The target is a DUF982 domain-containing protein from Mesorhizobium.

Target sequence: MSELILPTPMRIKPHGSDTIRDVATLRDASEILIDWPQAKRGPFYQAAREKIEAALETQTGAAEAQEAFAALCSHAGVLVR

Starting nanobody (numbered sequentially, not by an antibody scheme): DVQLVESGGGLVQPGGSLRLSCAASGFTLGDRLTAWFRQAPGKEREFIGSIANNGDDTFYAVSEKGRFTISRDNSKNTLYLQMNSLRPEDTAVYYCAAVDKSRSRYSRYYWGQGTLVTVSS

Every structure and binding effect described here is computed, not measured.

The first candidate swaps F59->M in the binder's CDR2 and is predicted to bind better. Both side chains rest against target L4, so the contacts alone don't explain the gain, though flexible methionine may fit there more easily than a rigid ring. M59 becomes part of the baseline, the best design so far.

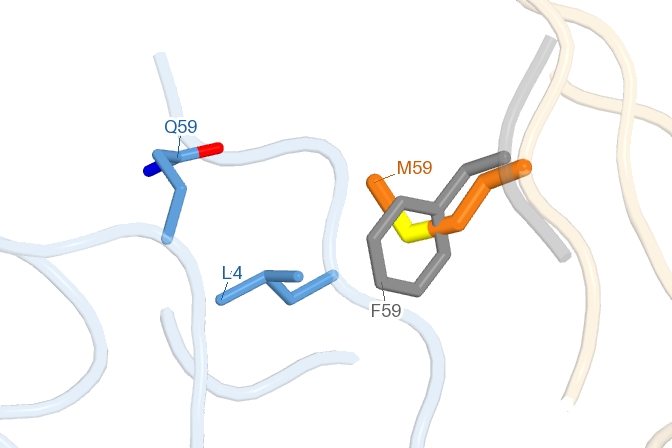
F59->M near target L4 and Q59, with the old side chain in gray, the new one in orange and target residues in blue. Throughout, dashed lines are the polar contacts of just the one model drawn; the text follows the consensus of the predictions, so the two can differ.

Swapping S50->F, also in CDR2, is predicted to weaken binding sharply. The serine only grazes target I5, and with phenylalanine the binder can't be placed reliably on the target. A plausible reading is that a ring has no room beside I5. The baseline keeps S50.

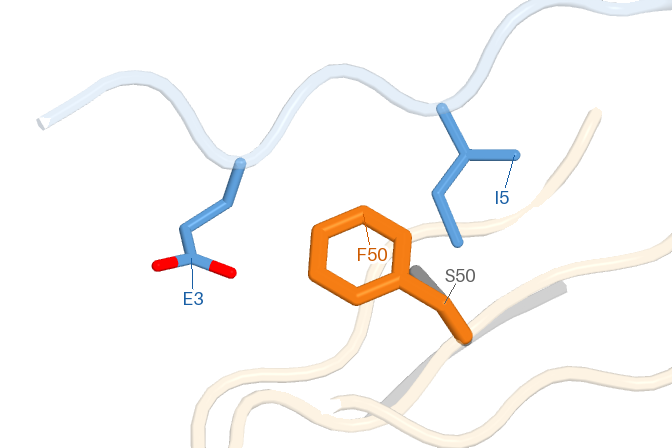
S50->F overlaid on the baseline pose, beside target E3 and I5.

At the same position, S50->L is computed to be highly unfavorable. Again, the light contact with target I5 gives way to an uncertain binding mode. Leucine would ordinarily suit an isoleucine neighbor, which suggests that size matters more than hydrophobicity here.

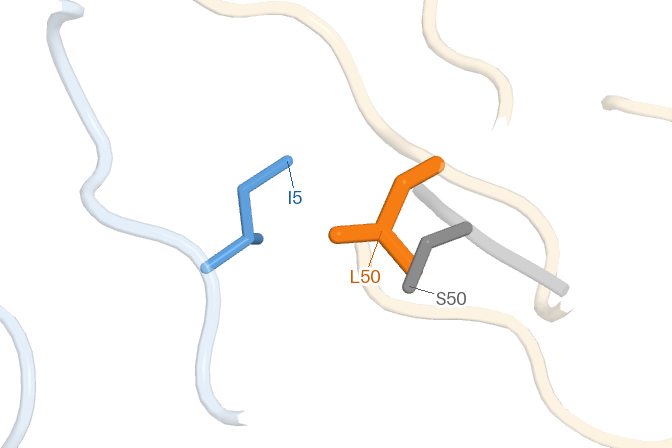
S50->L next to target I5.

In CDR3, Y106->G is predicted to diminish binding greatly. The tyrosine lies against target R21 and I32, while the glycine candidate yields no dependable complex. Glycine removes the whole packing surface and may also loosen the loop, so Y106 stays.

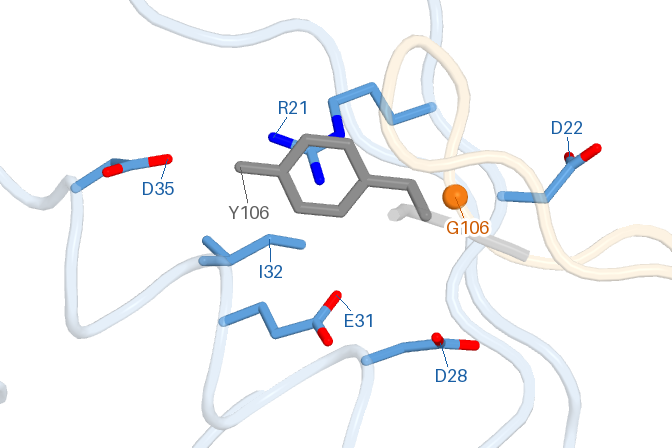
Y106->G among target residues including R21, I32 and D35.

The neighboring swap, S107->R, is predicted to boost binding. Serine hydrogen-bonds to D28 on a target helix, whereas arginine packs against that aspartate and forms a salt bridge with it.

Charge pairing may help, but the whole pose also moves. Binder A35 now meets target I5, binder S50 hydrogen-bonds to the I5 backbone, and binder F47 trades I5 for target L6. Binder F37 and R45 lose touch with target I5 and P9, respectively. R107 joins the baseline.

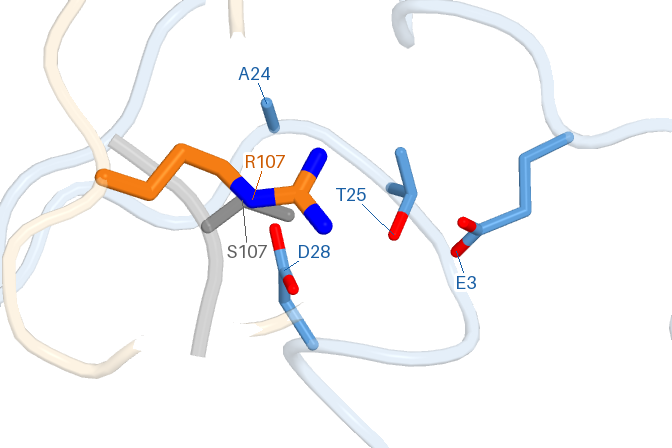
S107->R with target E3, A24, T25 and D28.

The next candidate combines L33->P in CDR1, D57->I in CDR2 and R107->S in CDR3, and is predicted to strengthen binding. Proline keeps leucine's contacts with target E3 and I5 and adds L4. Position 57 exchanges a hydrogen bond to target S2 for packing against L4 and Q59, while position 107 returns from a salt bridge to a hydrogen bond with target D28.

Nearby, binder F37 regains target I5, binder A52 meets L4, and binder N53 pairs backbone to backbone with E3. A closer fit around the target's N-terminal stretch probably explains the gain, though no single swap can be credited. All three carry forward.

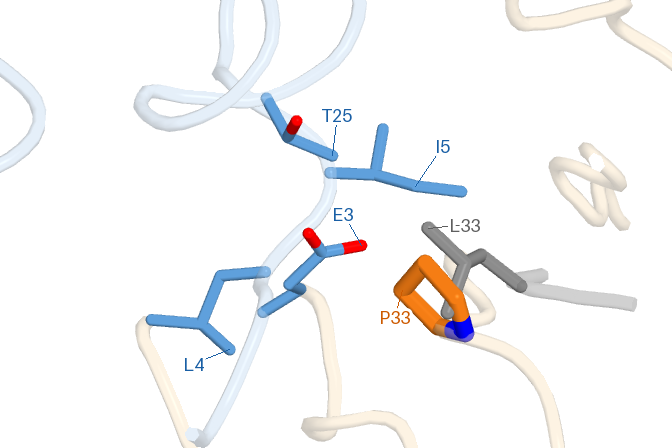
L33->P against target E3, L4, I5 and T25.

With Y109->N in CDR3, the design is predicted to bind much worse than this baseline. Tyrosine spans target P9, D22 and A24, but asparagine holds only D22, through packing and a backbone hydrogen bond. Binder I57, M59 and V99 also lose target Q59, A62 and A24, respectively. A small polar side chain seems unable to replace the broad ring, and Y109 is retained.

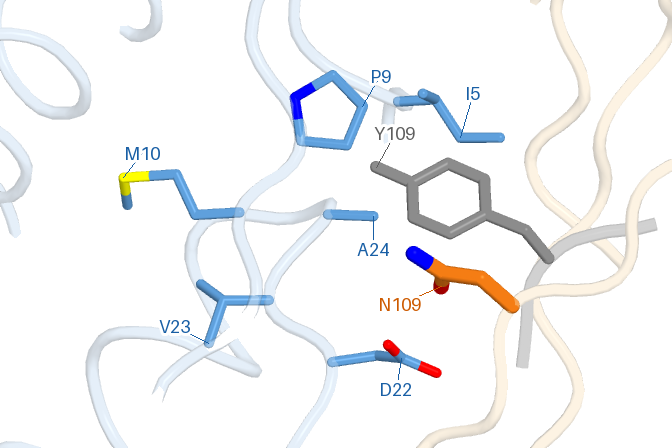
Y109->N with target residues including P9, D22 and A24.

Together, I57->T, S104->G and Y109->A are computed to be strongly unfavorable. Threonine merely brushes target S2 and L4, where isoleucine sits against L4 and Q59. Alanine keeps target D22 but gives up P9 and A24, and CDR3 position 104 has no lasting contact in either form.

Binder N53 and K101 gain contacts with target E3, but binder N54 and D56 lose their hydrogen bonds to S2. Reduced packing at 57 and 109 is the likely cost, and the baseline stands.

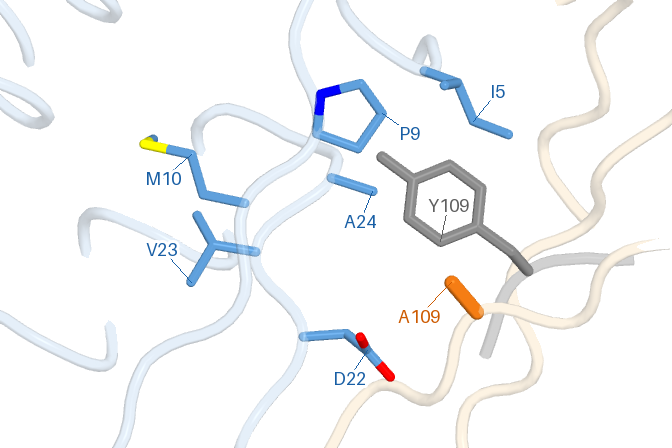
Y109->A near target P9, D22 and A24.

A candidate carrying P33->K, S50->V and I57->L is predicted to weaken binding severely. In the baseline, these positions cover target E3, L4, I5 and Q59, with binder S50 hydrogen-bonding to the I5 backbone. Valine's side chain cannot make that bond, and lysine puts a long, charged group where compact proline sits. Either could matter, but there is no trustworthy pose to inspect, and the swaps can't be separated.

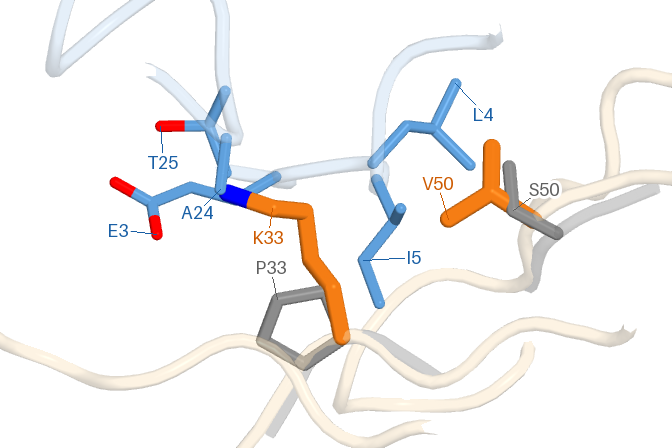
P33->K and S50->V superimposed on the baseline pose, near target E3, L4 and I5.

Combining A52->S, I57->T and Y109->A is predicted to diminish binding substantially. CDR2 position 52 still touches target L4, as does threonine 57, which loses Q59. Alanine 109 again leaves target P9 and A24 uncovered, and the binder's hydrogen bonds to S2 and contact with A62 disappear. The earlier single swap at 109 suggests that removing the ring could account for much of this.

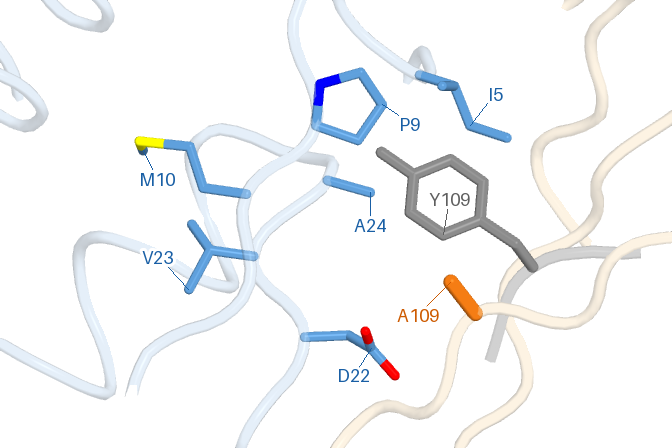
Y109->A shown with target I5, P9, M10 and D22 through A24.

On its own, Y106->P is computed to be very unfavorable. Proline touches target R21 just as tyrosine does, so that contact doesn't explain the drop. Binder K101 gains a salt bridge to target E3 but also approaches the like-charged R27. Proline may distort CDR3, and it offers the arginine no aromatic face.

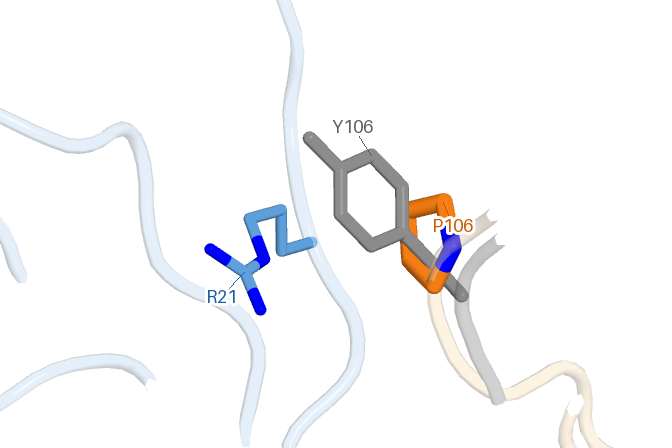
Y106->P beside target R21.

The candidate with P33->E, I57->L and Y109->H is predicted to bind far worse. The original residues cover both the target's E3 to I5 stretch and its P9, D22 and A24 patch, and the new complex is too uncertain to assign contacts. Glutamate might repel target E3, and histidine is smaller and more polar than tyrosine, but neither effect is isolated.

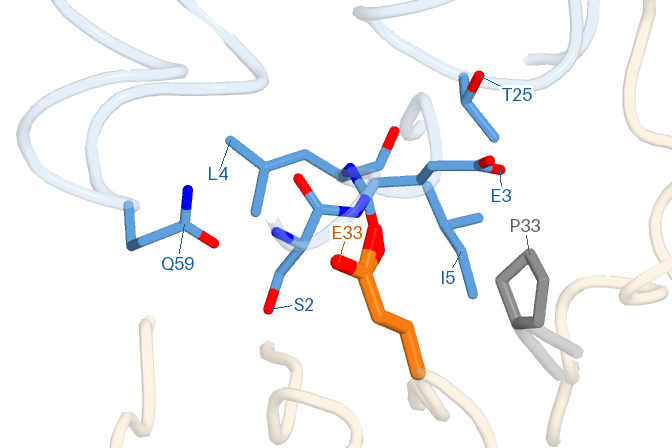
P33->E with target S2 through I5, T25 and Q59.

Swapping T34->S, M59->F and S107->T is predicted to weaken binding. CDR1 position 34 only skims target I5 either way. Phenylalanine keeps target L4 and P7 but lacks methionine's reach to A62. Threonine preserves the hydrogen bond to target D28 and adds packing, while binder K101 loses its salt bridge there. The result agrees with the earlier preference for M59, although the other swaps may contribute.

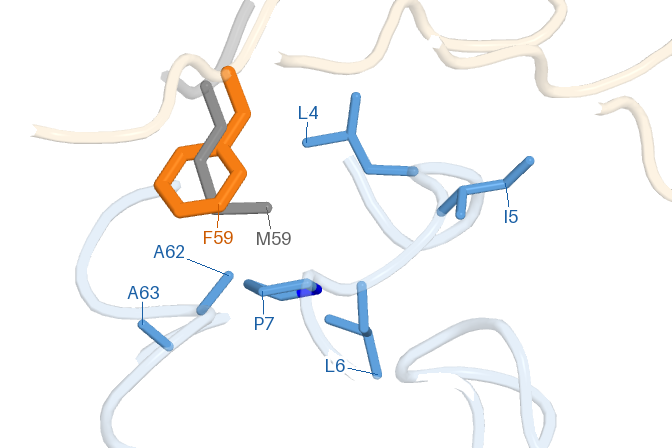
M59->F near target L4, P7 and A62.

The set T34->S, S50->N and N53->F is computed to be heavily unfavorable, and no convincing bound arrangement emerges. In the baseline, T34 hardly engages the target, but binder S50 and N53 hydrogen-bond to the backbone of target I5 and E3. Larger side chains may disrupt this close approach, in line with the other swaps at 50.

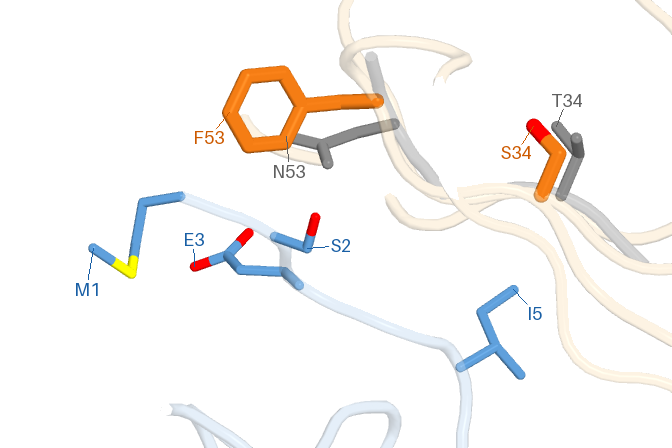
N53->F and T34->S with target M1, S2, E3 and I5.

In CDR1, A35->H is predicted to diminish binding drastically. Alanine's methyl group sits against target I5, whereas the histidine candidate has no reliable placement. As at position 50, the space probably suits only a small residue.

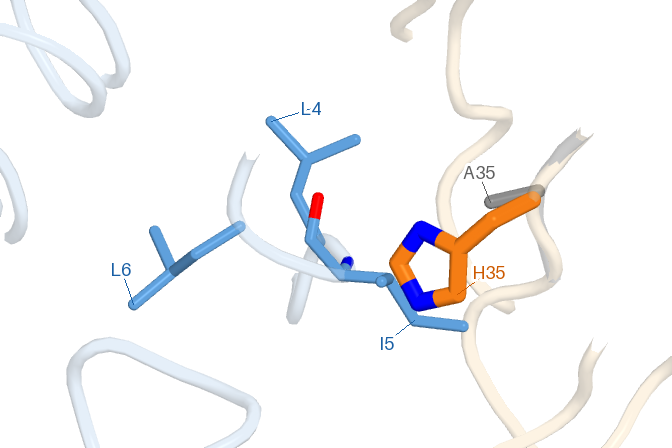
A35->H laid over the baseline pose, beside target L4, I5 and L6.

With Y106->N, the nanobody is predicted to bind worse. A hydrogen bond to target R21 replaces tyrosine's packing, and binder R105 gains a salt bridge to target E31. The penalty is smaller than with glycine or proline, perhaps because asparagine engages R21 without their unusual backbone preferences. Tyrosine remains the favored residue.

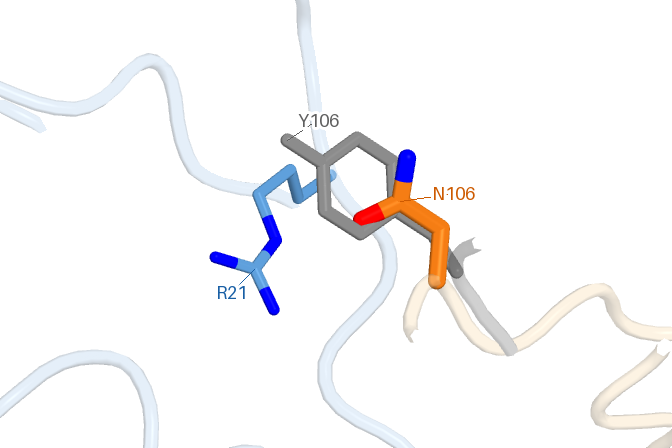
Y106->N next to target R21.

The best design overall carries L33->P, D57->I and F59->M, with position 107 back at its original serine. It is predicted to bind far better than the start, with a confidently modelled interface.

Final sequence: DVQLVESGGGLVQPGGSLRLSCAASGFTLGDRPTAWFRQAPGKEREFIGSIANNGDITMYAVSEKGRFTISRDNSKNTLYLQMNSLRPEDTAVYYCAAVDKSRSRYSRYYWGQGTLVTVSS

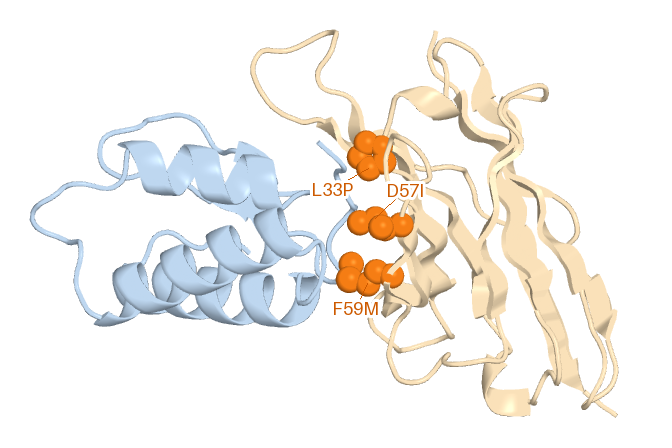
The whole final complex, with the target in pale blue, the binder in pale orange and the side chains that differ from the start as orange spheres.

The predictions favor a binder that fits closely around the target's N-terminal stretch, S2 to P9. That means nonpolar side chains around target L4 (binder P33, A52, I57 and M59) and small ones beside target I5 (binder A35 and S50). Binder S50 and N53 hydrogen-bond to the target backbone, N54 and D56 bond to target S2, and the framework aromatics F37, F47 and W111 cover target I5, L6, P7 and P9.

In CDR3, they favor tyrosine at 109 across target P9, D22 and A24, and tyrosine at 106 against target R21. Binder K101 and S107 supply a positive charge and a hydrogen bond to the acidic patch formed by target D28 and E31, and arginine at 107 is also favorable in the one background tried. The clearest things to avoid are bulk at binder positions 35 and 50 and the loss of either tyrosine ring. Charged residues at 33 and threonine at 57 also look unpromising, though they appear only alongside other swaps.